# Designing a nanobody against bacterial 2,3,4,5-tetrahydropyridine-2,6-dicarboxylate N-acetyltransferase

Target sequence: MIQSLGSHCPSIDPTAFVAENATLVGKVSVGPGASVWYGAVLRADLAAIQVGAGSNIQDNCVLHLDEGMPCLVGEGVTVGHGAILHGCTIEDNCLIGMGAILLNGAVIGRDSMVGAGALITQNTVIPAGSLVLGSPAKVKRMLTPEEVESIRRSAQEYRQMAALHQVGK

Starting nanobody, numbered sequentially along the chain: QVKLEESGGGLVQAGRSLRLSCAASEHLFSLYRMGWFRQAPGKERESVAVIRIEDDGTSYADSVKGRFTISRDNAKKTLYLQMNSLKPEDTAVYYCAAISKSDRHRISWGQGTQVTVSS

A model of the two together, with the target as the first chain:
Amino acid sequence: MIQSLGSHCPSIDPTAFVAENATLVGKVSVGPGASVWYGAVLRADLAAIQVGAGSNIQDNCVLHLDEGMPCLVGEGVTVGHGAILHGCTIEDNCLIGMGAILLNGAVIGRDSMVGAGALITQNTVIPAGSLVLGSPAKVKRMLTPEEVESIRRSAQEYRQMAALHQVGK
Amino acid sequence: QVKLEESGGGLVQAGRSLRLSCAASEHLFSLYRMGWFRQAPGKERESVAVIRIEDDGTSYADSVKGRFTISRDNAKKTLYLQMNSLKPEDTAVYYCAAISKSDRHRISWGQGTQVTVSS
Repeated sequence: MIQSLGSHCPSIDPTAFVAENATLVGKVSVGPGASVWYGAVLRADLAAIQVGAGSNIQDNCVLHLDEGMPCLVGEGVTVGHGAILHGCTIEDNCLIGMGAILLNGAVIGRDSMVGAGALITQNTVIPAGSLVLGSPAKVKRMLTPEEVESIRRSAQEYRQMAALHQVGK
Repeated sequence: QVKLEESGGGLVQAGRSLRLSCAASEHLFSLYRMGWFRQAPGKERESVAVIRIEDDGTSYADSVKGRFTISRDNAKKTLYLQMNSLKPEDTAVYYCAAISKSDRHRISWGQGTQVTVSS
């Protein structure tokens, strides 16, 4: 379901994949080559949601926000199944583990990996290149160059999968 | 997991045609989606053409629209890519891809077939 709220309509790049049962409401932008998977809910009723180029919002993710606190997803980001992003910013080339919860004002620095089920509390700023685990989450170490490259490969694989799901546009 | 085997690649002069074939180890109706991807040296593997097995809905990359046609033969368990008016920029390894109905989270890939288009 793609639904406008007043003058605020979801803006979806023609090359993006949005699953038929995903819900996009209000001021949502979905960039080139990005994908929004089955059952995901992106509700931009109080501020904007932005999904950068080549990013994937996997099955059953929830993106929401508060007034003045947009949800911003950079380029080449993987957001794992069932993650909850609420008023947070994820910089380029991050992997957000399945079931992770990111709260208002959290910032995930580029090239970072957030572990499955991690809780990123309000206003937490995670440095670039971090491995972040736990509830509440802590930076455990820096990612290796191979791990940073694996994040890029994961996003690439999701773009390939999205192309196979996108038929008859 | 379905096994895919491509054939029909080779060296061809620009402006000519090739037809690629992809033999599947399973009946095509067990598959959710099939398609052709290609990868040129130093570039990311990109989608070329995709077909929905249920109703033959198709999608093509802009760079191949009007020149390439995806099709299938259910009796032969085979996917085809007819490539007409080939250009040097079509030079790549071409891969058959499929998603089975029983495992929608994993792409099955063939080993690829080289297509080289000389000017």

All structures here are computed, so read every binding effect as a prediction rather than a measurement.

## Candidate 1

Q: Would valine in place of the binder's Arg33, in CDR1, hurt binding to the target?

A: No, it is predicted to help. Arginine rests against Leu164, in a helix near the target's C-terminus, and hydrogen-bonds to its backbone. Valine gives up the bond but keeps the packing, which suggests that a compact nonpolar group suits this leucine better than a long, charged one. Val33 is carried forward.

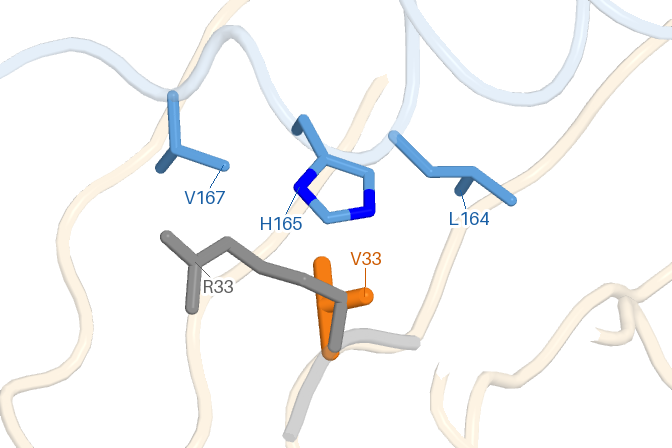
Valine in place of Arg33 near target Leu164, His165 and Val167, with the old side chain gray, the new one orange and the target's residues blue. Throughout, dashed lines are the polar contacts of just the one model drawn; the description keeps to bonds found in a majority of the models.

## Candidate 2

Q: Assume the binder takes tyrosine in place of Arg52 in CDR2, plus leucine in place of Ile99 and serine in place of His105 in CDR3. Is binding predicted to drop?

A: Yes, it is predicted to drop sharply. Beforehand, Arg52 lies against target Val167, Ile99 covers target Met161 and Leu164, and His105 grazes that methionine. The variant has no reliable modeled placement, so the loss cannot be traced to any one replacement. None is kept.

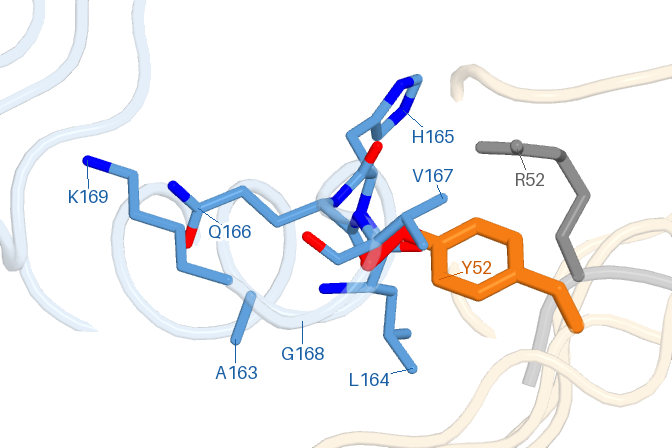
Tyrosine in place of Arg52, with target residues Ala163 through Lys169.

## Candidate 3

Q: Would aspartate in place of the binder's Ser59, in CDR2, count as an affinity-maturing change?

A: No, it erodes predicted affinity. Both side chains sit against Val167, in the loop after the target's helix, but the backbone hydrogen bond between binder Thr58 and target Gly168 disappears. That loss, or a charge beside the nonpolar valine, may be the cost in this setting. Ser59 stays.

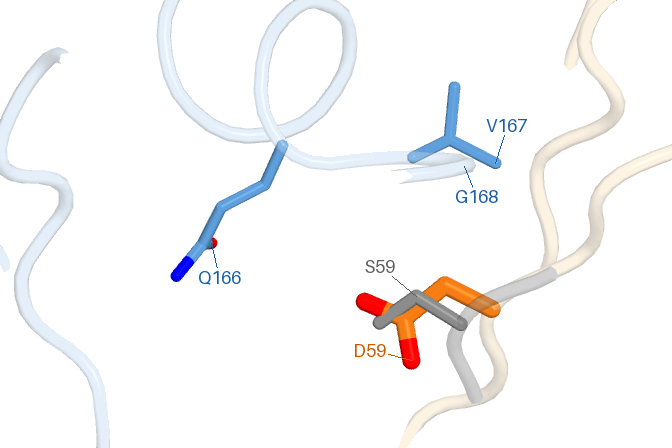
Aspartate in place of Ser59, beside target Gln166, Val167 and Gly168.

## Candidate 4

Q: Is the variant with phenylalanine in place of the binder's Val50, in CDR2, a downgrade from the best design so far?

A: Yes, a large predicted downgrade. Valine nestles against target Leu164 and Val167, while the phenylalanine variant finds no dependable binding position. Both residues are hydrophobic, so the likely problem is a ring too bulky for the space. Val50 stays.

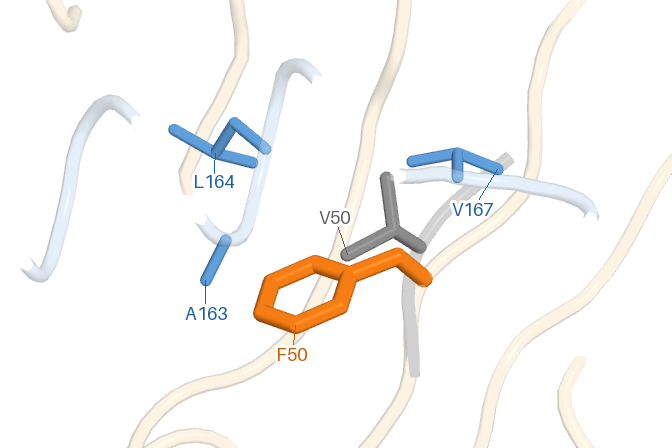
Phenylalanine in place of Val50, with target Ala163, Leu164 and Val167.

## Candidate 5

Q: What does serine in place of the binder's Tyr32, in CDR1, do to the strength of the complex?

A: Nothing notable, by prediction. In the best design so far, tyrosine only brushes target His165, and the shorter serine makes no lasting contact. The ring apparently contributes little, and the replacement is not adopted.

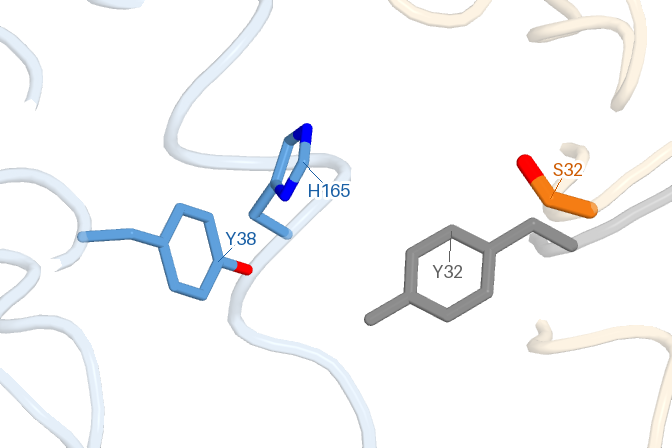
Serine in place of Tyr32, with target Tyr38 and His165.

## Candidate 6

Q: With leucine in place of its Ile99, and no other replacement, does the binder attach better than before?

A: Yes, it is predicted to attach better. Both isomers press against target Met161 and Leu164. Leucine branches farther from the backbone and may fit this nonpolar patch more comfortably, though the contacts alone do not explain the gain. It comes despite losing the backbone hydrogen bond from binder Thr58 to target Gly168, so that bond appears dispensable. Leu99 joins Val33 in the best design so far.

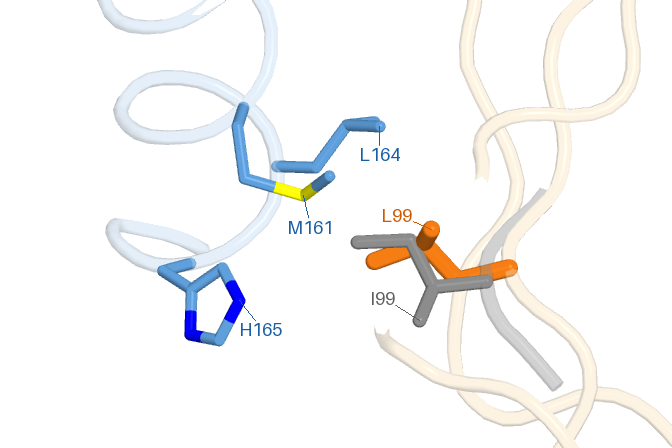
Leucine in place of Ile99, near target Met161, Leu164 and His165.

## Candidate 7

Q: Would isoleucine in place of Gly57 and aspartate in place of Ser59 in CDR2, with lysine in place of Arg106 in CDR3, hurt how this binder sticks to the target?

A: No, together they should help. Binder position 57 skims target Val167 and Gly168 both before and after, and position 106 likewise skims target Met161. Asp59 extends serine's faint contact with target Val167 to Gln166 and Gly168.

Such light contacts offer no clear explanation, and no single replacement can take the credit. All three are carried forward, including the aspartate that fared worse alone in an earlier design.

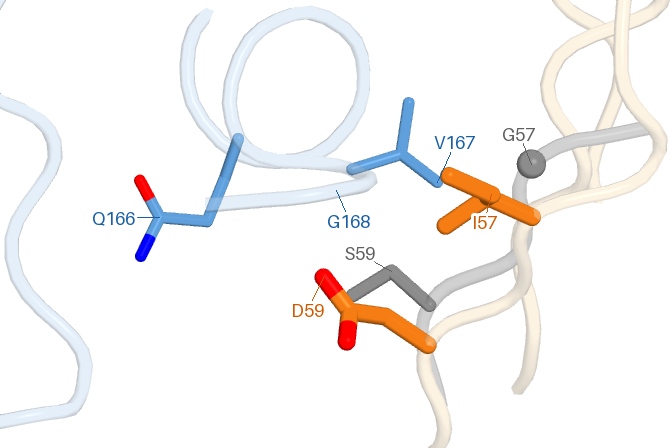
Aspartate in place of Ser59 and isoleucine in place of Gly57, near target Gln166, Val167 and Gly168.

## Candidate 8

Q: Assume glycine is introduced in place of the binder's Arg52. Is binding predicted to drop?

A: Yes, a steep drop is predicted. Arginine now both packs against target Val167 and hydrogen-bonds to its backbone, whereas glycine hardly reaches it. The salt bridge between binder Glu44 and target Arg159 also goes, and a new contact between binder Arg104 and target His165 does not compensate. Arg52 seems to anchor the target's loop, and it stays.

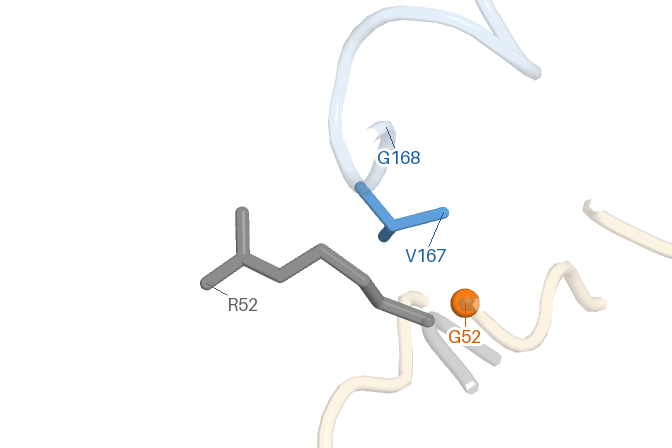
Glycine in place of Arg52, with target Val167 and Gly168.

## Candidate 9

Q: Would aspartate in place of the binder's Val50 mature its affinity?

A: No, predicted affinity falls heavily. Valine sits against target Leu164 and Val167, but the variant docks differently, with Asp50 against target Arg141. Burying a carboxylate between two nonpolar side chains is probably too costly for the original arrangement to hold. The replacement is discarded.

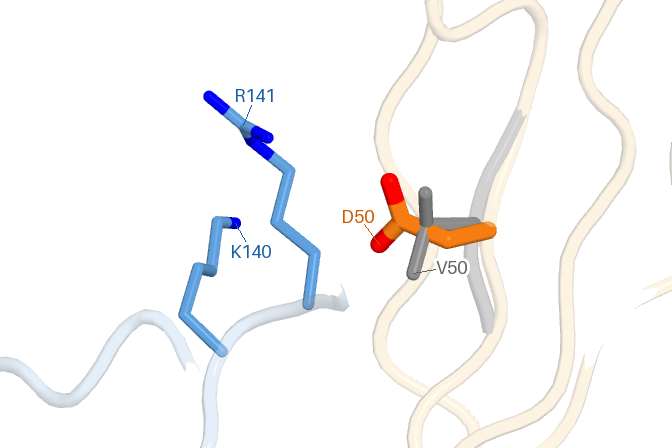
Aspartate in place of Val50, near target Lys140 and Arg141, with the old binder laid onto the new pose.

## Candidate 10

Q: Should tyrosine in place of the binder's Val50 be considered a downgrade from the best design so far?

A: Yes, the prediction is a severe downgrade. Valine's fit against target Leu164 and Val167 gives way to a complex that cannot be modeled with confidence. Together with the phenylalanine and aspartate results, this suggests that the site needs a side chain both small and nonpolar. Valine remains.

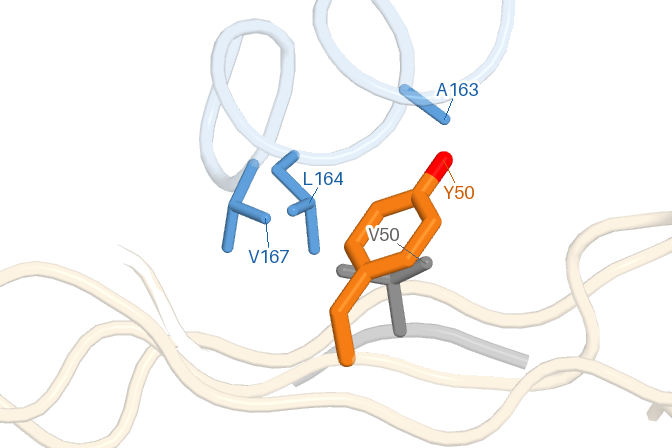
Tyrosine in place of Val50, with target Ala163, Leu164 and Val167.

## Candidate 11

Q: What does leucine in place of the binder's Arg52 do to the strength of the complex?

A: It weakens the modeled complex greatly. Leucine might seem a natural partner for target Val167, yet it makes only glancing contact and cannot replace arginine's hydrogen bond to the backbone. As with glycine, binder Glu44 loses its salt bridge to target Arg159. Reach and a hydrogen-bond donor appear to matter more here than hydrophobicity, and Arg52 is retained.

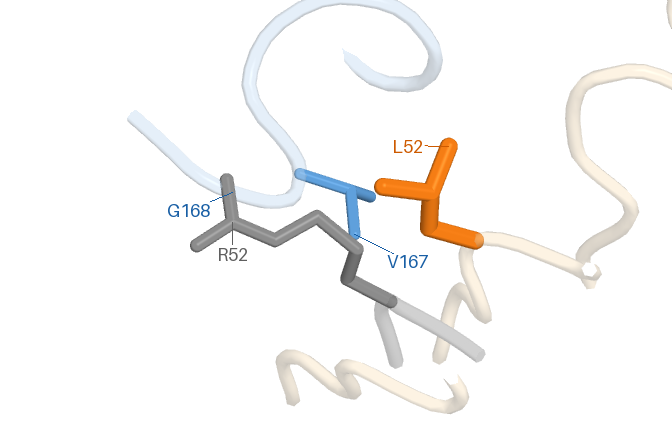
Leucine in place of Arg52, with target Val167 and Gly168.

## Candidate 12

Q: With serine in place of Val33, isoleucine in place of Arg52 and glutamate in place of Leu99, does the binder attach better?

A: No, it is expected to attach far less well. The original residues cover target Leu164, Val167 and Met161, and the variant yields no trustworthy placement. It puts polar or charged groups where nonpolar ones met the helix and removes arginine's hydrogen bond. Any of these could be responsible, and none is kept.

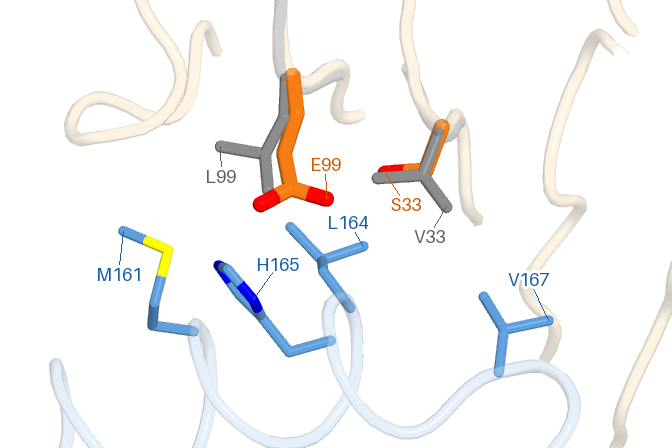
Glutamate in place of Leu99 and serine in place of Val33, laid onto the earlier design's pose, with target Met161, Leu164, His165 and Val167.

## Candidate 13

Q: Would arginine in place of Val33, glycine in place of Asp56 in CDR2, and isoleucine in place of Leu99 hurt this binder's hold on the target?

A: Yes, they are predicted to hurt badly. Binder Arg33 regains its backbone hydrogen bond to target Leu164 and also leans on target Val167, while binder Arg52 loses both its packing and its bond there. The two arginines may compete for space.

Binder Ile99 meets the same target residues as leucine, and position 56 has no stable contact either way. Undoing two earlier gains plausibly explains the loss, though the effects cannot be separated. The set is rejected.

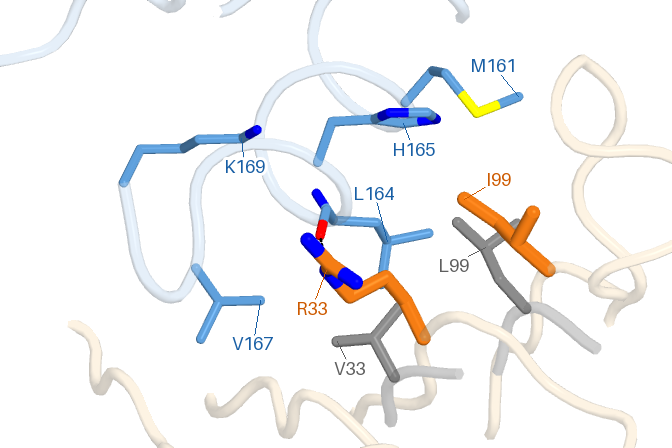
Arginine in place of Val33 and isoleucine in place of Leu99, with target Met161, Leu164, His165, Val167 and Lys169.

## Candidate 14

Q: Assume threonine is put in place of the binder's Leu99. Is binding predicted to fall?

A: Yes, it is predicted to fall a long way. Leucine lies firmly against target Met161 and Leu164, but threonine scarcely meets either. Being shorter and more polar, it probably leaves this hydrophobic patch poorly covered. Leu99 stays.

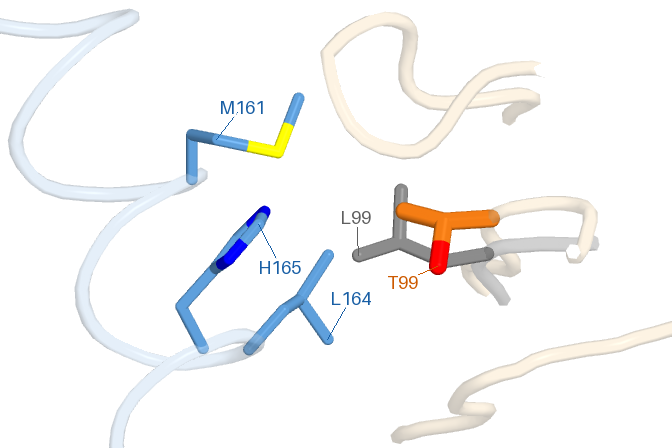
Threonine in place of Leu99, near target Met161, Leu164 and His165.

## Candidate 15

Q: Would valine in place of the binder's Ile107, in CDR3, be an affinity-maturing change?

A: No, it lowers predicted affinity. Isoleucine spans target Gln160, Met161 and Leu164. Valine, one carbon smaller, keeps the last two but loses Gln160. Binder Arg45 picks up contact with that glutamine, apparently without making up for the missing carbon. Ile107 stays.

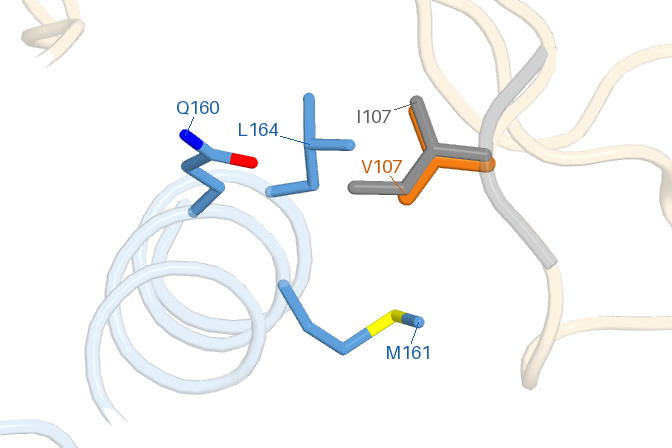
Valine in place of Ile107, with target Gln160, Met161 and Leu164.

## Candidate 16

Q: Is threonine in place of the binder's Asp59 a downgrade from the best design so far?

A: No, it is predicted to be a lateral move. Aspartate lightly touches target Gln166, Val167 and Gly168. Threonine settles against Val167 and hydrogen-bonds to the Gly168 backbone, but binder Arg52 loses its bond to the Val167 backbone. The gain and loss may cancel, and Asp59 remains.

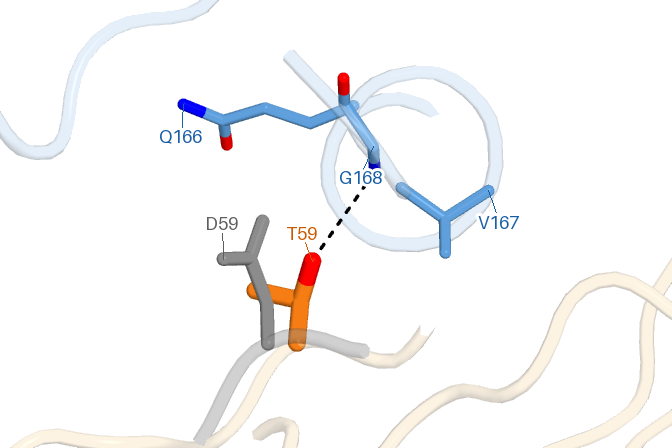
Threonine in place of Asp59, beside target Gln166, Val167 and Gly168.

## Candidate 17

Q: What does serine in place of the binder's Asp59 do to the strength of the complex?

A: Nothing notable in the prediction. Serine trades aspartate's faint contacts along the target's loop for packing against Val167, and is not adopted. Since restoring serine costs nothing evident, the gain in candidate 7 probably comes from binder Ile57, Lys106 or both.

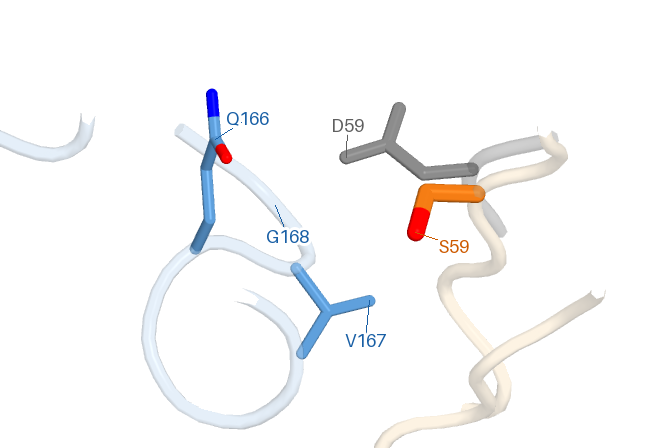
Serine in place of Asp59, beside target Gln166, Val167 and Gly168.

## The final design

Candidate 7 is the best overall, carrying Val33, Ile57, Asp59, Leu99 and Lys106. It is predicted to bind far better than the starting nanobody, with moderate confidence in the modeled interface.

Final sequence: QVKLEESGGGLVQAGRSLRLSCAASEHLFSLYVMGWFRQAPGKERESVAVIRIEDDITDYADSVKGRFTISRDNAKKTLYLQMNSLKPEDTAVYYCAALSKSDRHKISWGQGTQVTVSS

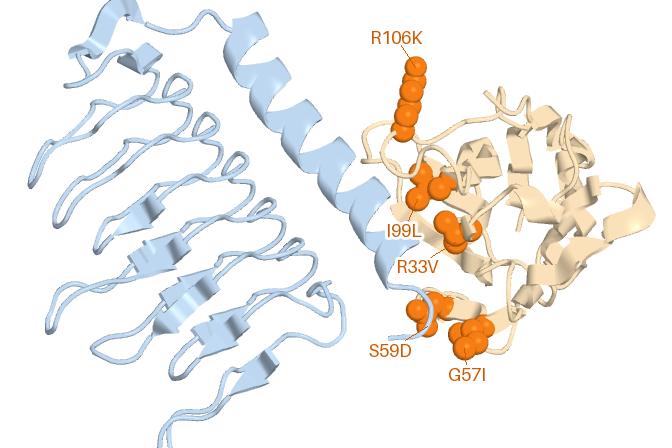
The whole final complex, with the target pale blue, the binder pale orange and the side chains that differ from the start as orange spheres.

## What this target wants from a binder

The predictions favor close, nonpolar packing around target Leu164 and its neighbors Met161 and Val167. On the binder, that means compact valines at 33 and 50, leucine at 99, and isoleucine at 107, which also reaches target Gln160. They favor arginine at 52, whose long side chain can both pack against target Val167 and hydrogen-bond to its backbone.

The binder's framework completes the modeled interface, although these positions are never varied. Phe37 meets target Gln160, Ala163 and Leu164, Trp109 meets target Gln160, and Glu44 rests on target Gln156 while forming a salt bridge with target Arg159. Binder position 32 tolerates serine, and in the final design position 59 accepts aspartate, serine or threonine about equally.

The predictions argue against aromatic rings or a negative charge at binder position 50, shorter side chains at 99 or 107, and giving up Arg52. At 33, they prefer a snug nonpolar contact to arginine, even at the price of a hydrogen bond.